Nanobody mutations against a GAF domain-containing protein from Ancylobacter mangrovi

Target sequence: MKAAQDIGGRFDAVLSALLDGTAGSRTTLRIDLPEFGFHVNDVAGEARRPEEKSLRGETGIDQRAVETVKWLDRERRPLIQGDLSNTDVPAPQALIEIYGARAQMLAPIIVKDALQGWISVHYSKGARDWSAADTAALDEAVKSVQAIIAPYAGRL

Starting nanobody (VHH) sequence: QVQLVESGGGLVQAGGSLRLSCAASGFTFGIPVAYWYRQAPGKEREWVAAIMIGSGVARYADSVKGRFTISRDNAKNTVYLQMNSLKPEDTAVYYCNVEANRGPGRLEKYWGQGTQVTVSA

Predicted starting complex, target first:
């Protein structure tokens, strides 16, 4: 609990910086780290604008069955979606209808050739033309998470 | 067999109320989220309300906010739509829609057959 609380706080800090850097609506990390009790069906970290509903504790959806996540597992590179109403890879219906996302970016977290988790950036105010600066901020968040988990990766 | 069955539609005067039910059966891995949609004659199907089954977190279309309430009874595996202050513009076929877990790696969408709601002036 204490160790999981510490690493969760570090994840939240990375996501807060990503939220600010992209001017997004919500940022999340989902990651399987069984040693710390993290499973991808719940967020391991989250930052959000005050008006946005939190995804924390919403564990009922099998996240690895979601089409965007299956895409990440196949393609092993960021998924950049400027308009969730018009995309070749459908975003989760609940993300749109309940949590209000209209655009998103996802980036995979790869450990020992497995999709261990992913970072999401959500935007709720309409379609978004994601810039090179936005994708660079996402990449930097991925590197930060990789650095945080590196001491524990050997046990995965 | 998985099944969604809507009921509770009918003819009602403007200003009246109806409660729709969506009874789910055969979903052994659970239903994390449910939705109500409606389709008026000559129009596209539109989202009305949604609920996360576990937490009860709900969201509504602007056109029904404050008048409609989505809820669930997890013991009965049933989702409800309480419709108050009904207007003729609410006349439509109402559809239950769910996202259901069907096993590892399987999240699938299911639709009911619909129930007619008619609101007379």

The target site combines loop residues, including E58 and G60 to D62, with helical ones, including R64, A65, K70, Q93, A94, E97 and I98. Numbering is sequential along each chain, not by an antibody scheme. All structures and binding outcomes here are computed, and none is measured. Each mutant is built from the incumbent, the best design so far, and compared with it.

With A58P and N101E on the binder, predicted affinity drops sharply, and no reliable pose emerges. The original N101, in CDR3, hydrogen-bonds to the backbone of target G60, while binder A58, in CDR2, only grazes target K53. Glutamate may be repelled by target D62, or proline may distort CDR2.

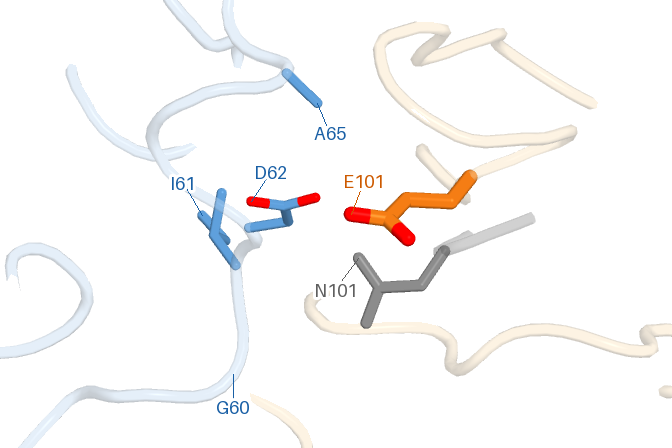
N101E beside target G60, I61, D62 and A65, with the old side chain gray, the new one orange and target residues blue. Only one of the repeated predictions is pictured each time, with dashes for its possible hydrogen bonds; the discussion ignores those that don't recur across predictions.

The P32Y, K109G mutant is the weaker binder in prediction. In CDR1, tyrosine rests on target G60 and I61 as proline does. In CDR3, glycine gives up the lysine's packing and hydrogen bond with target Q93, and binder N97 also lets go of Q93. Losing that grip may contribute.

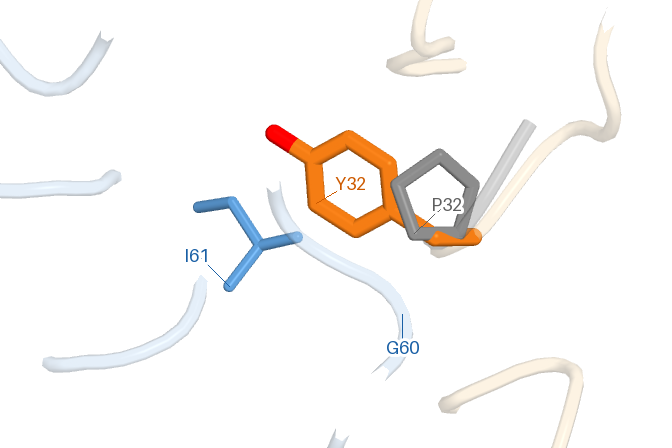
P32Y with target G60 and I61.

The N101Q, R106S mutant is predicted to bind worse. The longer glutamine bonds to target D62 instead of the G60 backbone, and serine removes a positive charge near D62. Bonds from binder G105 to target D62 and binder K109 to target Q93 also vanish, suggesting that CDR3 shifts.

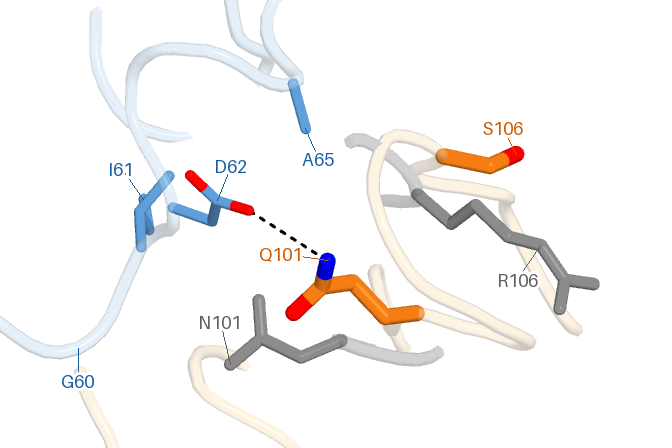
N101Q and R106S with target G60, I61, D62 and A65.

For predicted binding, V57R with G105W is strongly detrimental, leaving no trustworthy pose. Binder V57 lies against target K53, where arginine would bring like charges together. Binder G105 bonds through its backbone to target D62 and K70, which tryptophan might disturb. Either could be responsible.

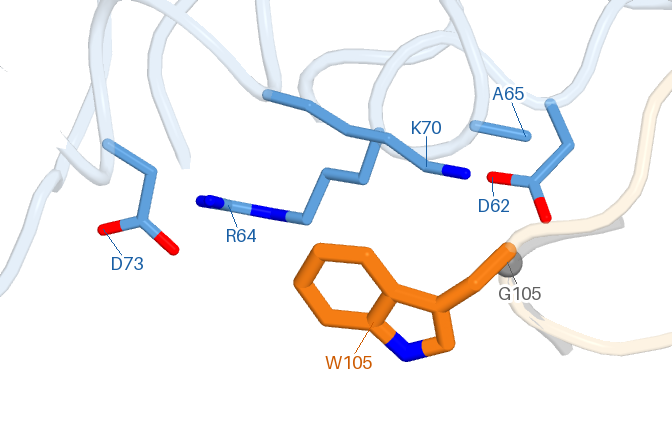
G105W with target D62, R64, A65, K70 and D73.

S55D modifies the binder's CDR2, and expected affinity falls steeply. The serine hydrogen-bonds to target E58, whereas the mutant has no dependable pose. Aspartate probably replaces that bond with repulsion between two carboxylates.

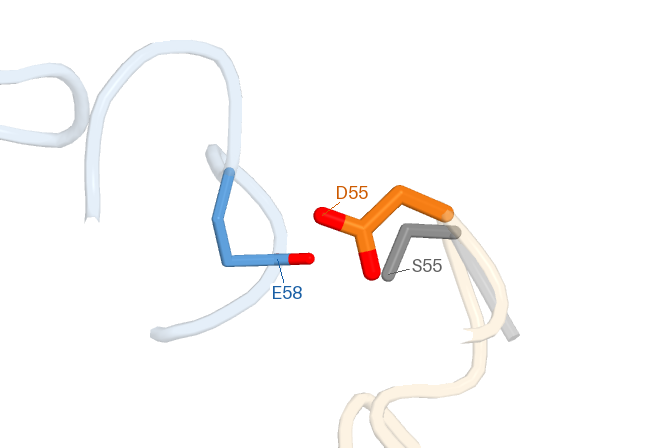
S55D with target E58.

Compared with the incumbent, the binder carrying R59L shows a large predicted loss of affinity and cannot be placed with confidence. This CDR2 arginine lies on target E97 and I98 and bonds to the E97 backbone. Leucine cannot make that bond, which appears to outweigh any relief from removing a positive charge near target R102.

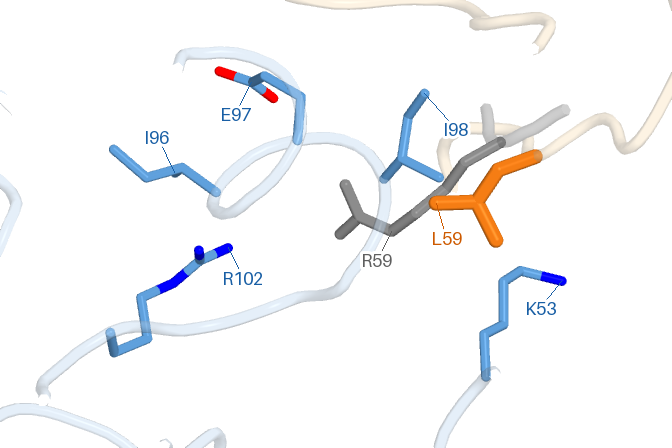
R59L with target K53, I96, E97, I98 and R102.

With P32L, predicted affinity decreases. Leucine still covers target G60 and I61, and binder V33 gains packing on target A94, so the contacts do not explain the loss. Both substitutes for P32 appear in poorer designs, perhaps because proline's rigid ring shapes CDR1.

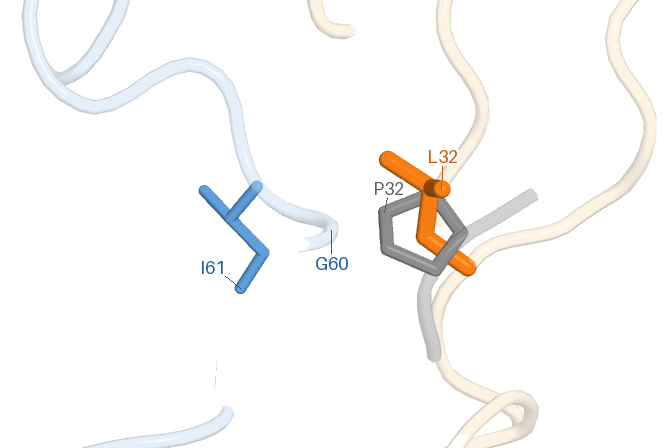
P32L with target G60 and I61.

The V57P, G105Y mutant is much the weaker binder in prediction, with no credible pose. Proline removes a backbone NH where the binder meets target K53, while tyrosine adds bulk where glycine meets target D62 and K70. This pair alone cannot separate the two effects.

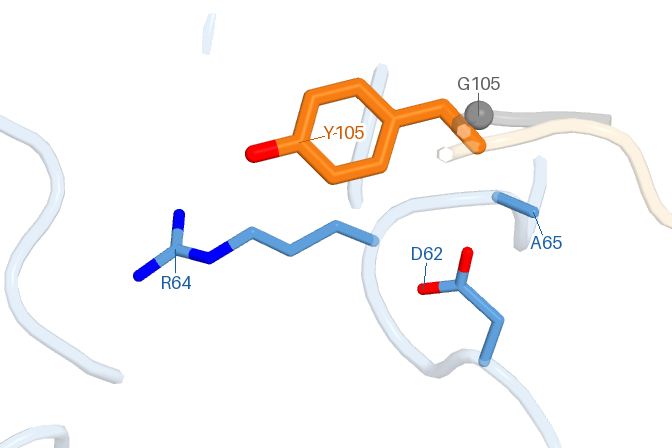
G105Y with target D62, R64 and A65.

The A50V, I51L mutant is predicted to bind far worse, and its placement is uncertain. At the base of CDR2, the original A50 sits against target I98, which I51 only brushes. Valine may crowd that spot, though leucine could also disturb the strand.

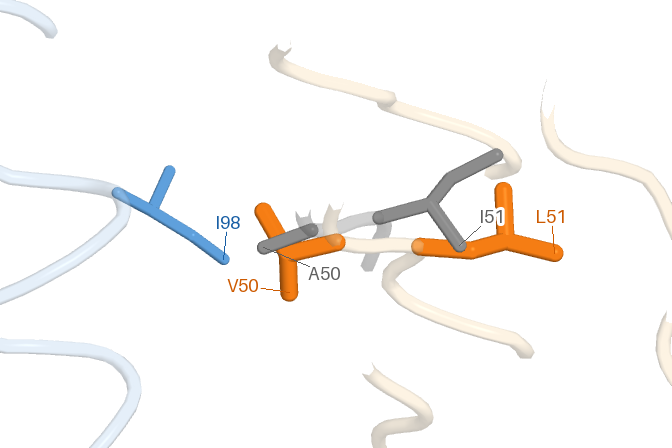
A50V and I51L with target I98.

For predicted binding, A58T with G105Y is beneficial, and this mutant becomes the incumbent. Threonine, like alanine, hardly reaches target K53. Tyrosine keeps the backbone bonds to target D62 and K70 and adds packing on R64, a plausible but unisolated source of the gain. Since tyrosine fits here, V57P is the likelier cause of the earlier failure.

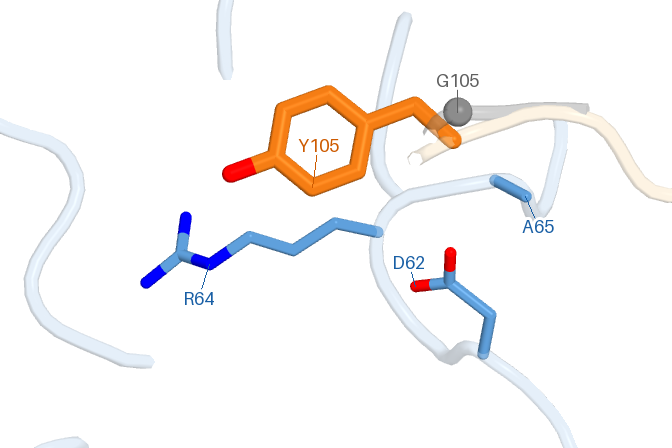
G105Y with target D62, R64 and A65.

V33A trims the binder's CDR1, and expected affinity rises, so the mutation is kept. Neither valine nor alanine makes much target contact. However, binder Y35 now packs on target I98, and binder E99 packs on target Q93 and bonds to its backbone, although binder K109 loses its Q93 bond. The smaller residue probably lets its neighbors settle closer.

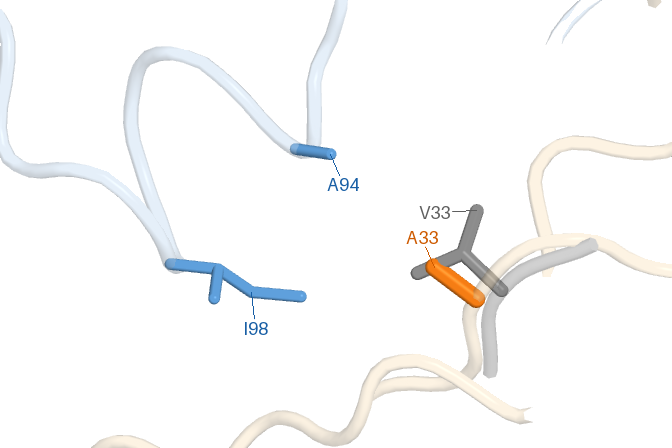
V33A with target A94 and I98.

Against the incumbent, the binder carrying V57I and K109H shows a predicted loss of affinity. Isoleucine meets target K53 as valine does, and histidine restores packing and a hydrogen bond with target Q93. Binder E99 gains a bond to the target A94 backbone, while binder Y37 loses one to target E97. These exchanges offer no clear explanation.

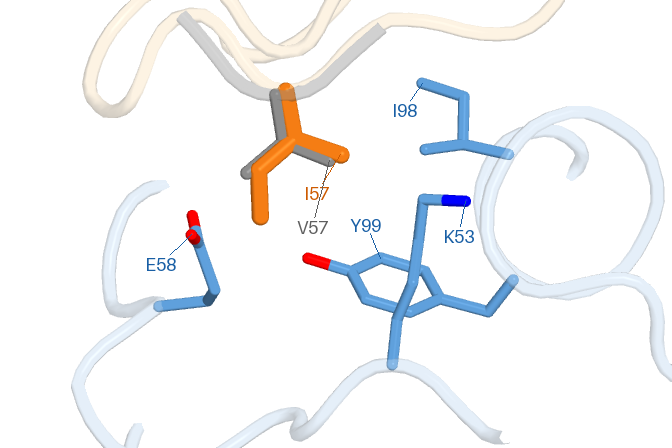
V57I with target K53, E58, I98 and Y99.

With L107F in CDR3, predicted affinity increases, giving a new incumbent. Leucine packs only on target A65, whereas phenylalanine spans I61, A65 and V66, and binder E99 gains a bond to the target A94 backbone. Covering this hydrophobic patch seems worth the lost bonds from binder Y37 to target E97 and binder Y105 to target D62.

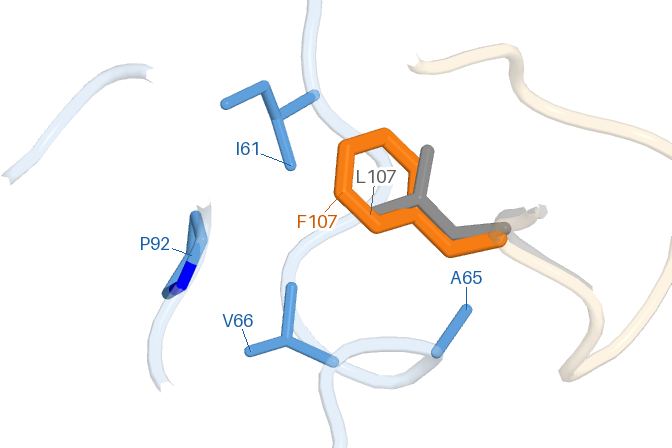
L107F with target I61, A65, V66 and P92.

The S55Y, F107M mutant is by far the weaker binder in prediction. Tyrosine trades the serine's bond to target E58 for packing and a backbone bond at target G57. Methionine reaches target I61 and A65 but misses V66, and binder E99 loses its bond to target A94. Both mutations may cost something.

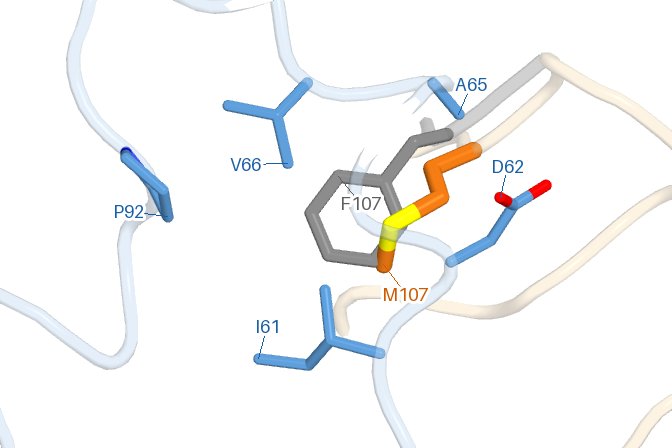
F107M with target I61, D62, A65, V66 and P92.

The S55Y, Y105W mutant is predicted to bind much worse. Binder Y55 again bonds to the target G57 backbone instead of E58, though it packs on both. Tryptophan retains the contacts with target R64 and K70 and adds packing on K70, so extra contact does not guarantee a better design.

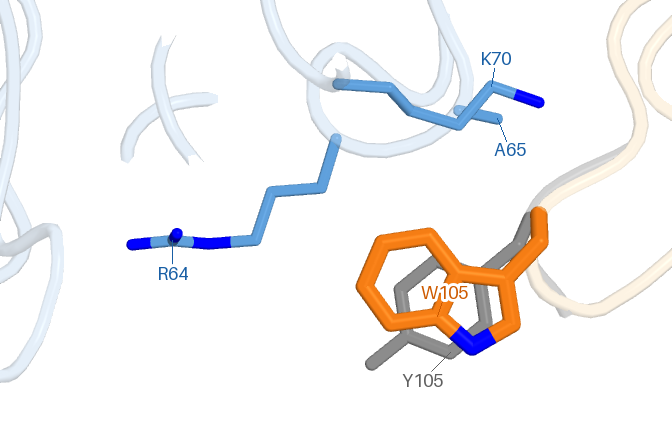
Y105W with target R64, A65 and K70.

For predicted binding, S55Y alone is detrimental. Tyrosine leans on target G57 and bonds to target E58 only through the binder backbone, while binder Y105 slips off target R64. Serine's short hydroxyl seems the better fit. The loss is smaller than in either double mutant, suggesting that F107M and Y105W each add a penalty.

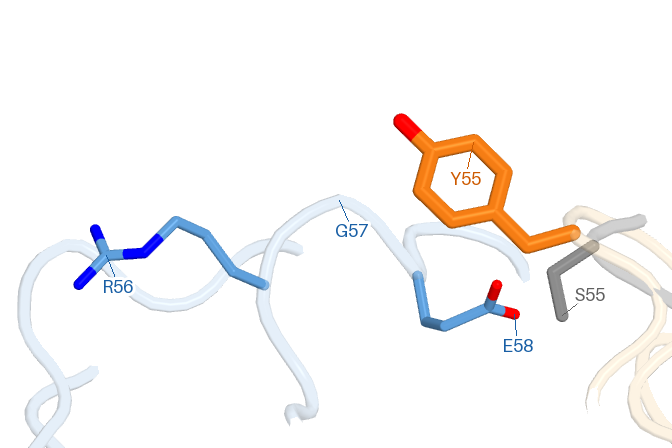
S55Y with target R56, G57 and E58.

I51V and Y105L modify the binder, and expected affinity holds about steady, so the incumbent stays. Valine, like isoleucine, scarcely meets target I98. Leucine preserves the packing on target R64 and the backbone bond to K70, suggesting that an aromatic ring is not essential there.

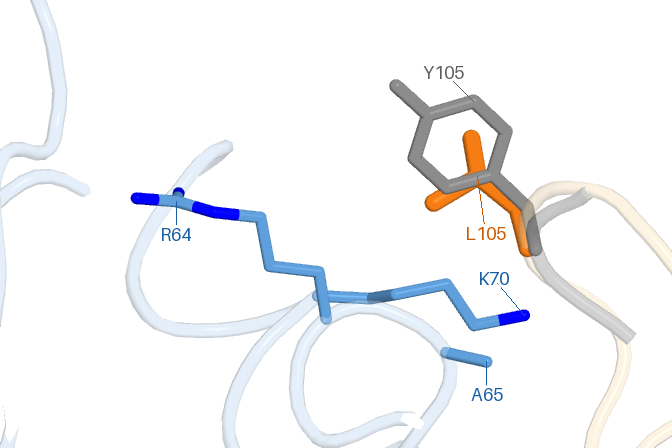
Y105L with target R64, A65 and K70.

Compared with the incumbent, the binder carrying A50G and N97K shows a predicted gain in affinity and is carried forward. Glycine withdraws from target I98, lysine keeps the asparagine's hydrogen bond to target Q93, and binder M52 gains packing on target A94. Extra room at position 50 would fit the earlier result with valine, but neither mutation is tested alone.

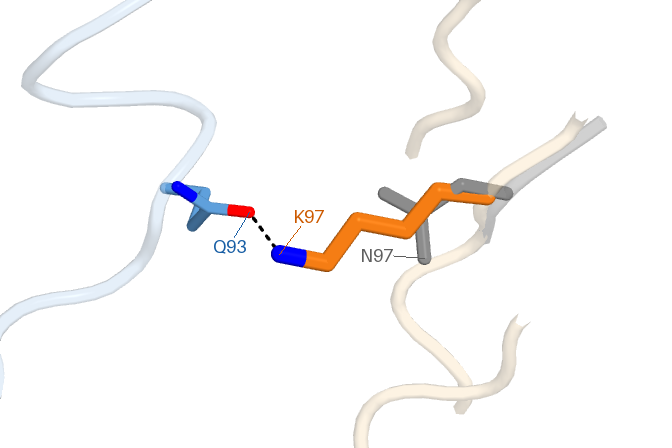
N97K with target Q93.

This last mutant is the best overall, with a confidently modelled interface and far better predicted binding than the start. It carries V33A, A50G, A58T, N97K, G105Y and L107F.

Final sequence: QVQLVESGGGLVQAGGSLRLSCAASGFTFGIPAAYWYRQAPGKEREWVAGIMIGSGVTRYADSVKGRFTISRDNAKNTVYLQMNSLKPEDTAVYYCKVEANRGPYRFEKYWGQGTQVTVSA

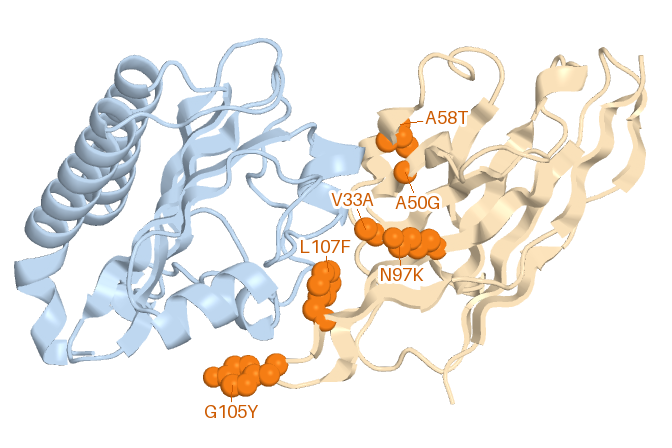
The final complex, with the target pale blue, the binder pale orange and side chains that differ from the start as orange spheres.

The predictions favor a binder that sits close against target Q93, A94, E97 and I98. Binder Y35, W47 and M52 supply broad packing, while Y37, R59, K97 and E99 supply hydrogen bonds. Alanine suits binder position 33, and a small residue probably suits 50. On the target's other face of the site, they favor a large aromatic at binder 107 over I61, A65, V66 and P92, tyrosine or leucine at binder 105 near R64 and K70, and binder P32 and N101 beside G60. In CDR2, S55 suits target E58 and V57 suits target K53.

The clearest mutations to avoid are aspartate or tyrosine at binder 55, leucine at 59 and leucine at 32. On the weaker evidence of paired mutations, the predictions also disfavor proline at binder 57 or 58, tryptophan at 105, methionine at 107, and like charges facing target K53 or D62.